Reading a minibinder's interface with a thioredoxin domain

Our target is a thioredoxin domain-containing protein from Hydrocarboniphaga, and our starting design is a helical binder of 66 residues.

Target: MALAAMSASAHAVSVGEPAPQLEAQDQSGAWQRLDSFKGKVVYIDFWASWCAPCRRSMPALDRLRTQWSNDLIVVGVNVDSEKPDALAFLKKTPVKFPIVFDPEGSWASRFDAPGMPTGYLIDRDGIVRHVNVGYQPSELSELEDLIKKAVEGRS

Starting design: SNETEKEKKERELQEAQVELAALERAPVTEESRKRIRKFVKRFRERFPEKLKHPWFRNRFEALLAL

In silico complex, binder last:
Amino acid sequence: MALAAMSASAHAVSVGEPAPQLEAQDQSGAWQRLDSFKGKVVYIDFWASWCAPCRRSMPALDRLRTQWSNDLIVVGVNVDSEKPDALAFLKKTPVKFPIVFDPEGSWASRFDAPGMPTGYLIDRDGIVRHVNVGYQPSELSELEDLIKKAVEGRS
Amino acid sequence: SNETEKEKKERELQEAQVELAALERAPVTEESRKRIRKFVKRFRERFPEKLKHPWFRNRFEALLAL
């Protein structure tokens, strides 16, 4: 209750800090755990069916997943209260990366996501290297460079 | 037609998310408190269903407590 409770949201995400742990079930019911991806670069994308920019950002992330298929894990975290809304969105905007469900928004809150979409680039050691708020197509090349740097590590 | 009103509500919600994040980061002053109260009132009128979601509700409660 004490200091930990007071700092929970401030502790959630800062560039240069460890990412919060995420454990959630995907569409198949399989558990996805962030710490199981140690050694890989991870991009966590928080999204919702009511998020118009997500219709453009999610296909862009799927292309990045394909481009970096050996080194990059993309996970979409859906915050819709009603799962059918998320599934309808995915039918119109299919992606091949895992989608996990956060209907209470507890993971979005722990990551301190300021809006939808928000993405978190997490390096091979589990450290947050970039927070991408919103979607602007002009920012995609910067994200690609950051992914490349994270994949290459200190090299 | 449903998509037109739906699209407008989605755009307005995107704009509201930007304002919400900005208010959360602004220095706490009497002026920012007034902006918070106006924003919360408008959001409650326009997106009452979103305030049922804990991710929105908890953030609005924290803002009003500033």

The binder's first helix lays E10, L13 and Q17 against the target's W50, while Q14 and Q17 hydrogen-bond to the backbone of target M116. From the third helix, W55 and F56 also meet that tryptophan, and R59 bonds to the backbone of target P114. Every complex here is a computer model, so every binding outcome is a prediction, not a measurement. Each candidate is made from the incumbent, the best design so far.

Binder S1 has no steady contact, while W55 spreads over target W50, A108, S109 and A113 through M116, bonding to the A113 backbone. Do S1N and W55F make a better binder? Yes, the prediction improves, and both are kept. The pose shifts: F55 sits against target W50, V79, A108, G115 and M116, and binder A21 reaches target P114. N1 stays uninvolved, so the smaller ring probably fits this hydrophobic patch better, though it is not tested alone.

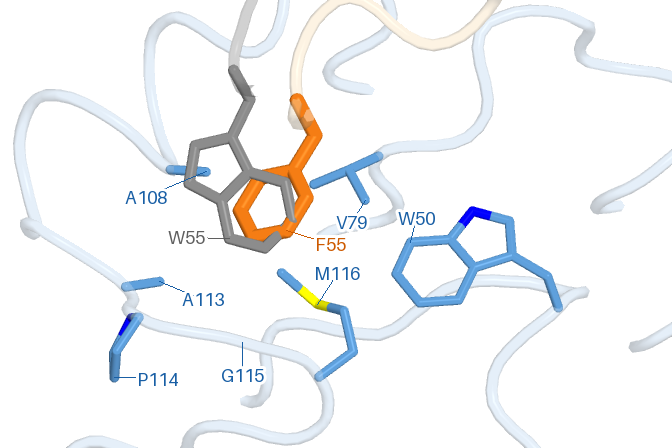
W55F among target W50, V79, A108 and A113 through M116, with the old side chain gray, the new one orange and target residues blue. Each close-up shows one of several predicted models, with close polar atoms joined by dashes; the text counts only contacts that most of the models share.

Binder L13 rests on target W50, and R59 bonds to the P114 backbone. Are L13E and R59K good or bad for binding? Very bad, by prediction, with no reliable placement of the binder. A charge against the tryptophan or lysine's shorter reach could be responsible.

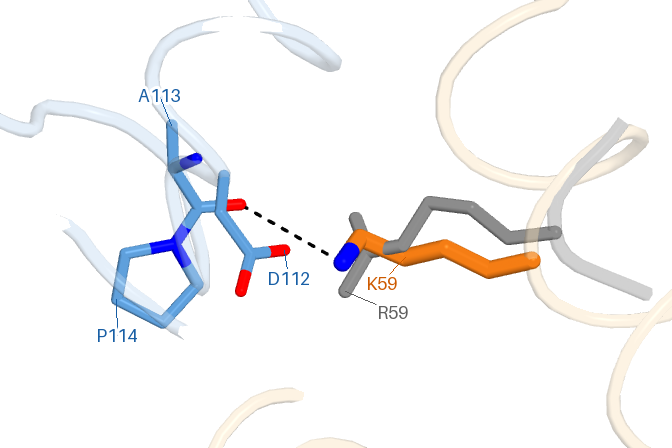
R59K near target D112, A113 and P114.

Binder Q14 touches target P53 and bonds to the M116 backbone; P27 has no lasting contact. Does a candidate with Q14W and P27F at least match the incumbent? No, it is predicted to fall far short, and its pose is uncertain. Tryptophan may be too bulky to make glutamine's bond, but losing the loop proline could also matter.

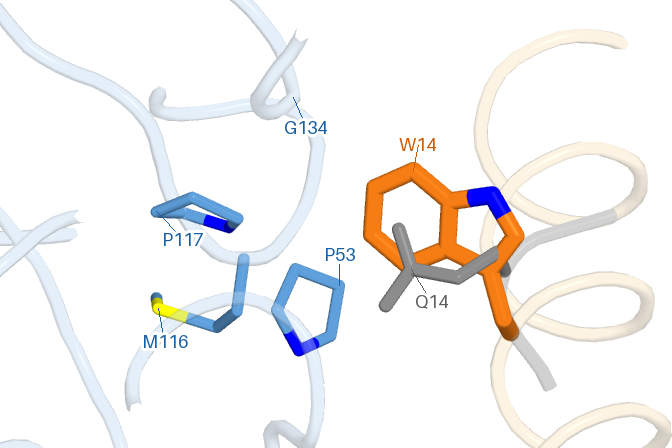
Q14W near target P53, M116, P117 and G134.

Binder K52 only grazes target S81. Does K52R impair binding? Yes, severely in the model, which finds no convincing complex. So faint a contact does not explain this.

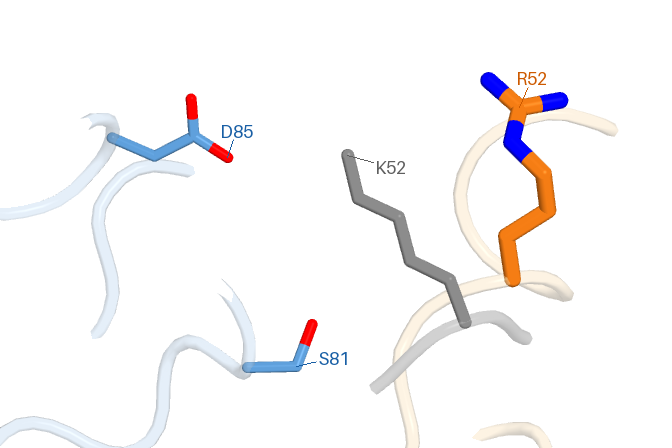
K52R near target S81 and D85.

Binder H53 now leans on target W50 and hydrogen-bonds to S81, including its backbone. Is the H53Q candidate worse than the incumbent? No, it is predicted to be better, and it takes over. Q53 has the same partners, so the contacts leave the gain unexplained; perhaps a flexible amide meets them more comfortably.

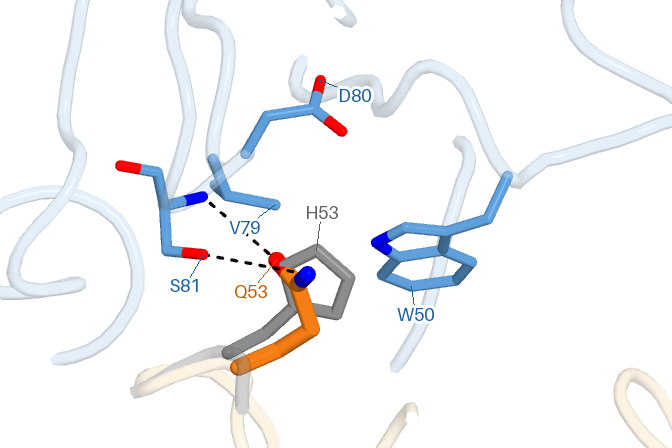
H53Q beside target W50, V79, D80 and S81.

Binder Q17 touches target W50 and G115 and bonds to the M116 backbone, while P54 lies against target S81 and E104. Do Q17R and P54K weaken or strengthen binding? They greatly weaken predicted binding, leaving no trustworthy pose. Arginine may crowd a snug site, or the third helix may miss the proline at its start.

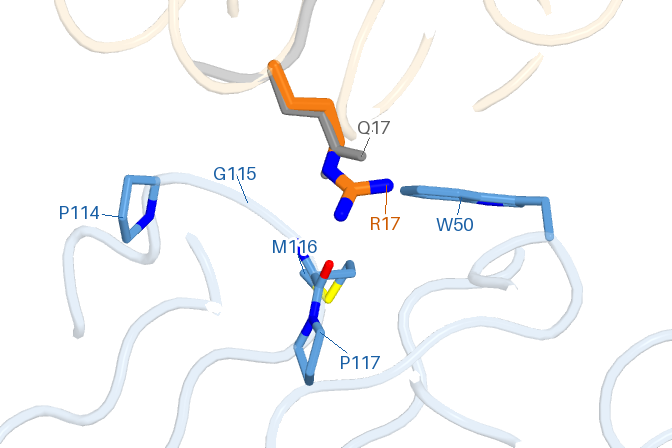
Q17R, overlaid on the earlier pose, near target W50 and P114 through P117.

Binder R25 forms a salt bridge with target D112. Does R25N improve the binder? No, it is predicted to be much worse. N25 makes no steady contact, and binder Q14 loses its backbone bond and A21 its hold on P114. A short, neutral side chain may leave the first helix less well anchored.

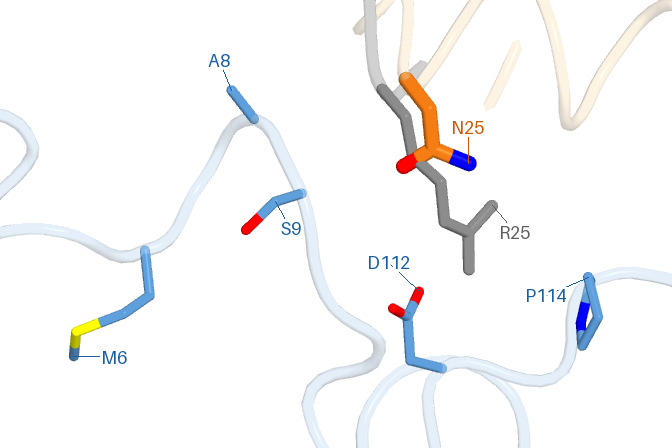
R25N with target M6, D112 and P114.

Binder R59 both touches target P114 and bonds to its backbone. Is R59V good or bad for binding? The model says very bad, and cannot place the binder with confidence. Valine has no side-chain donor and little reach, which likely costs that bond.

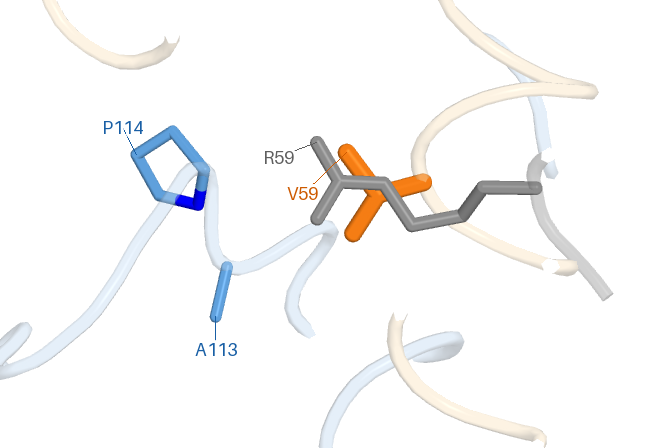
R59V near target A113 and P114.

Binder E24 has no regular partner, and F56 presses on target W50. Does a candidate with E24A and F56Q keep up with the incumbent? No, it falls far behind in the prediction, without a dependable pose. Lost aromatic packing is the likelier cause, though the pair cannot be separated.

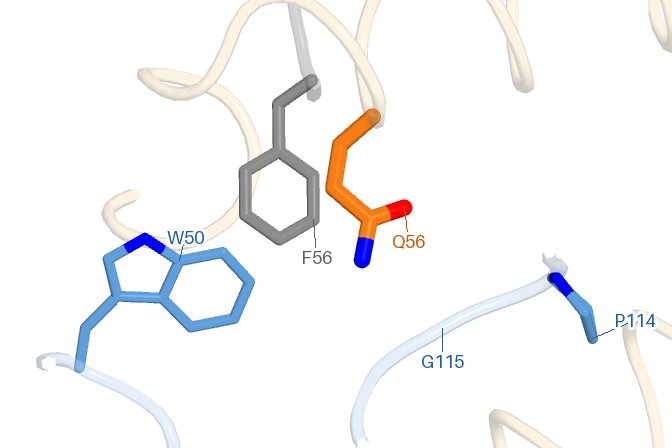
F56Q near target W50, P114 and G115.

Return to binder R25 and its bridge to target D112. Does R25W impair binding? Yes, predicted binding suffers heavily, and no clear pose emerges. Large and small neutral replacements both lose, suggesting that the charge helps this incumbent.

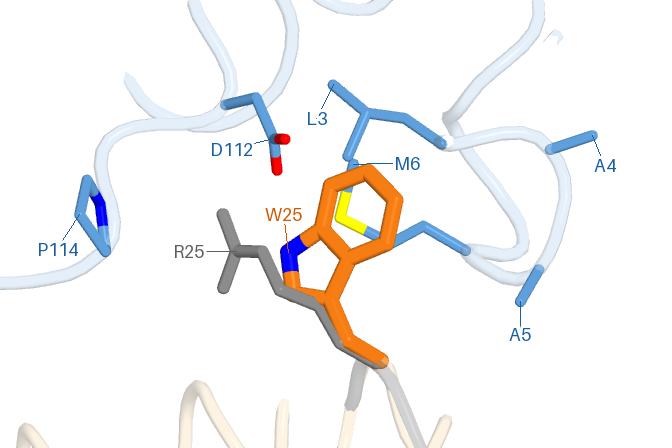
R25W, overlaid on the earlier pose, near target L3, M6, D112 and P114.

Binder A21 sits against target P114. Is the A21G candidate worse than the incumbent? Yes, far worse by prediction, with its placement unresolved. Glycine removes the contacting methyl group and tends to loosen helices; either could contribute.

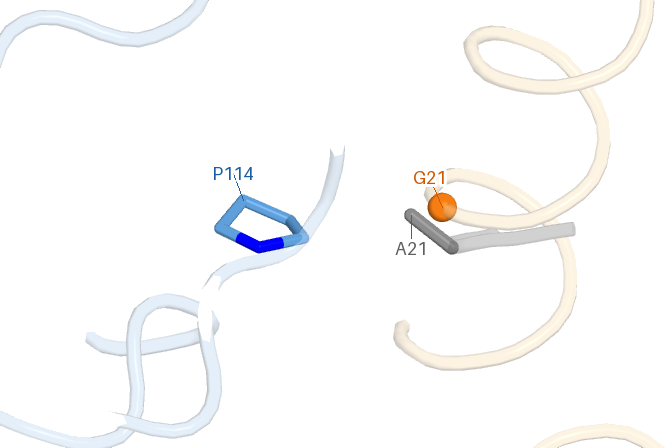
A21G beside target P114.

Binder K52 still just brushes target S81, now with Q53 next door. Does K52R weaken or strengthen binding here? Neither: the prediction is about level, and the incumbent stays. R52 brushes S81 too, and the binder's R25 bridge disappears, so that bridge seems not always necessary. The contacts do not explain why K52R fares differently this time.

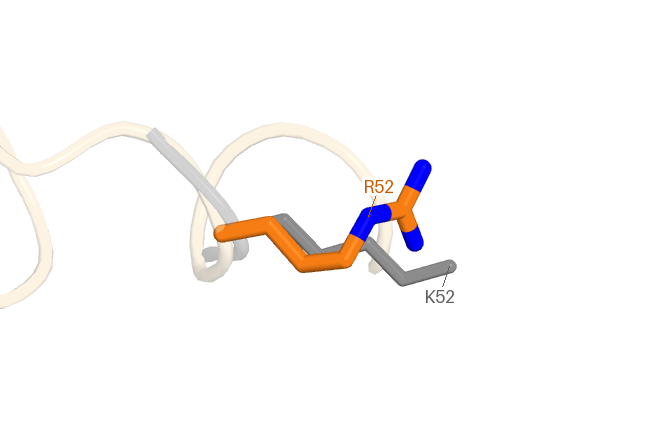
K52R, with no target residue close enough to draw.

Binder K50 lies against the target's W50, and L51 has no steady contact. Do K50Q and L51E make a better binder? Yes, predicted binding improves, and both carry forward. Q50 keeps the tryptophan contact and E51 makes none, while binder R59 stops packing on P114 but retains its bond. No new contact accounts for the gain; a more polar, less positive loop may help.

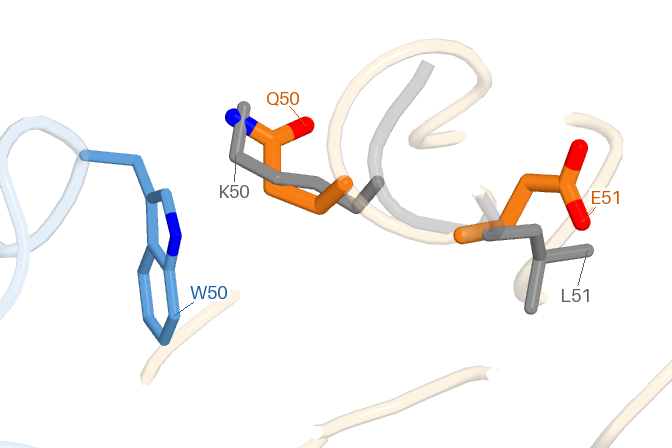
K50Q and L51E near target W50.

Binder Q14 holds target P53 and the M116 backbone, and F55 covers the hydrophobic patch. Are Q14I and F55Y good or bad for binding? Very bad, the model predicts. The binder shifts, I14 meets target G134 instead, and Y55 keeps only W50 and V79. Binder L13 leaves W50 and Q53 loses its S81 bonds, despite a new salt bridge from E10 to target R56. Isoleucine's lack of a bonding group or tyrosine's hydroxyl could drive the shift.

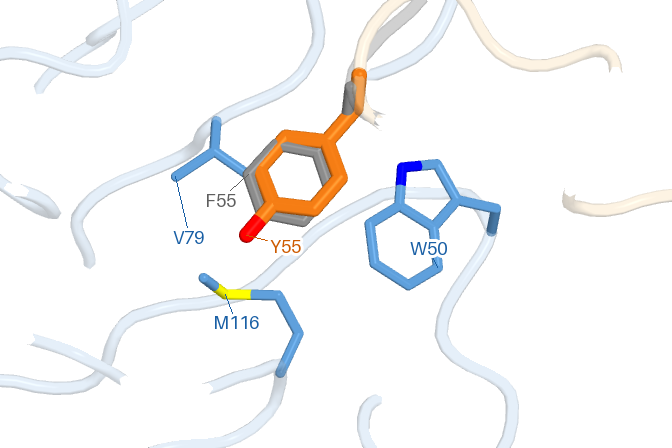
F55Y near target W50, V79 and M116, with the old binder overlaid on the new pose.

Binder F55 contacts target W50, V79, A108, G115 and M116. Does the F55I candidate at least equal the incumbent? No, it is predicted to fall well short, with no credible pose. Hydrophobicity alone seems insufficient; the patch probably wants a flat ring.

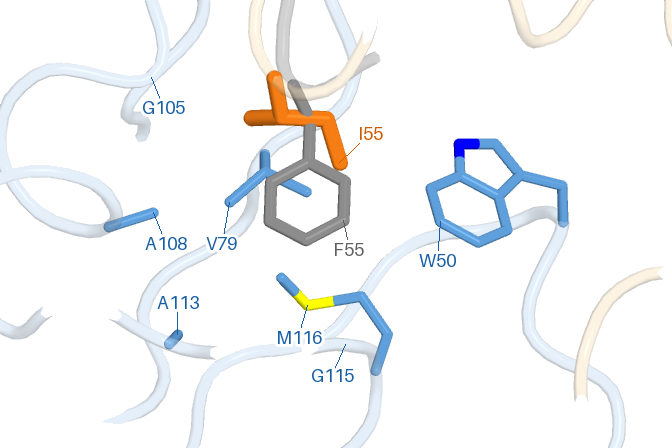
F55I among target W50, V79, A108, G115 and M116.

Binder Q53 touches target W50 and bonds to S81, with F55 on its patch nearby. Do Q53N and F55Y impair binding? Yes, badly in the prediction. N53 merely touches S81, presumably too short to keep the bonds. Y55 retains most of the packing and bonds to the backbones of target A113 and G115, yet this does not rescue the pair.

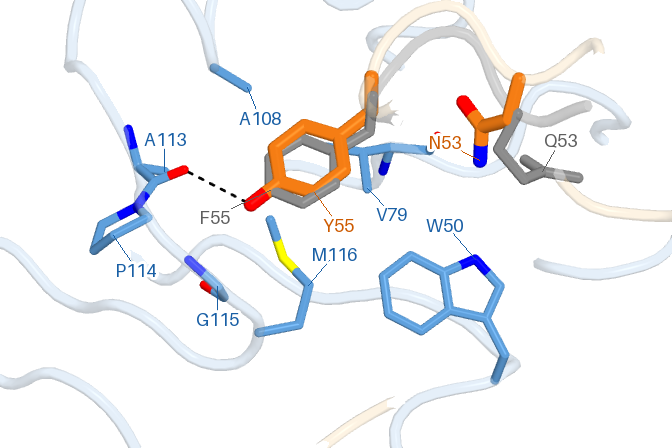
Q53N and F55Y near target W50, V79, A108 and A113 through M116.

Binder R33, in the second helix, has no steady contact, and R59 bonds to the target's P114 backbone. Is a candidate with R33D and R59Y worse than the incumbent? Yes, much worse by prediction, and its position is uncertain. Tyrosine probably cannot reproduce arginine's bond, though the charge reversal may also hurt.

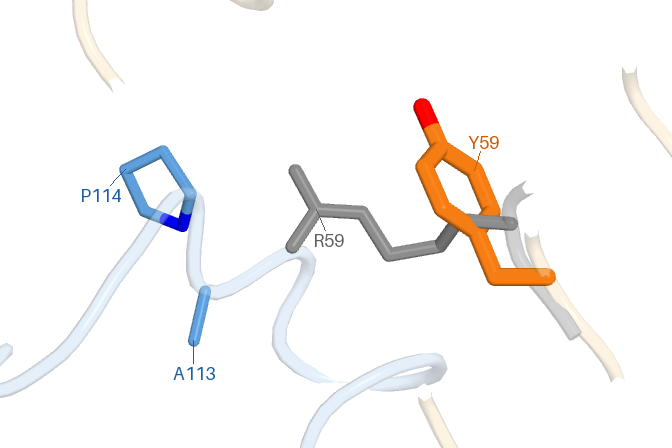
R59Y, overlaid on the earlier pose, near target A113 and P114.

The best design overall carries S1N, K50Q, L51E, H53Q and W55F. It is predicted to bind far better than the start, with a confidently modelled interface.

Final design: NNETEKEKKERELQEAQVELAALERAPVTEESRKRIRKFVKRFRERFPEQEKQPFFRNRFEALLAL

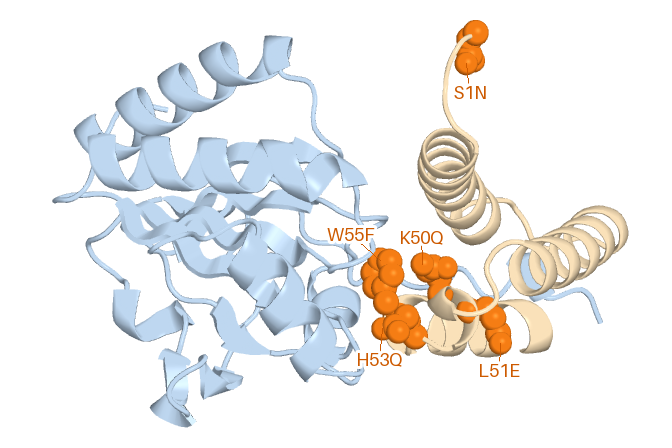
The final complex, target pale blue and binder pale orange, with side chains that differ from the start as orange spheres.

So what does this target want? The predictions favor surrounding its W50 with the binder's hydrophobic L13, F55 and F56 and its glutamines at 17, 50 and 53. Binder position 55 does best as phenylalanine, which also covers target V79, A108, G115 and M116. Around that core, they favor long polar side chains that reach the target's backbone: Q14 and Q17 to M116, Q53 to S81, and R59 to P114.

They argue against isoleucine at 55, valine at 59, glycine at 21 and neutral replacements for R25, each tried alone, although neither A21 nor R25 appears among the final contacts. Tyrosine at 55 and changes to L13, Q14, Q17, P54 and F56 lose only in pairs, so those warnings are less certain.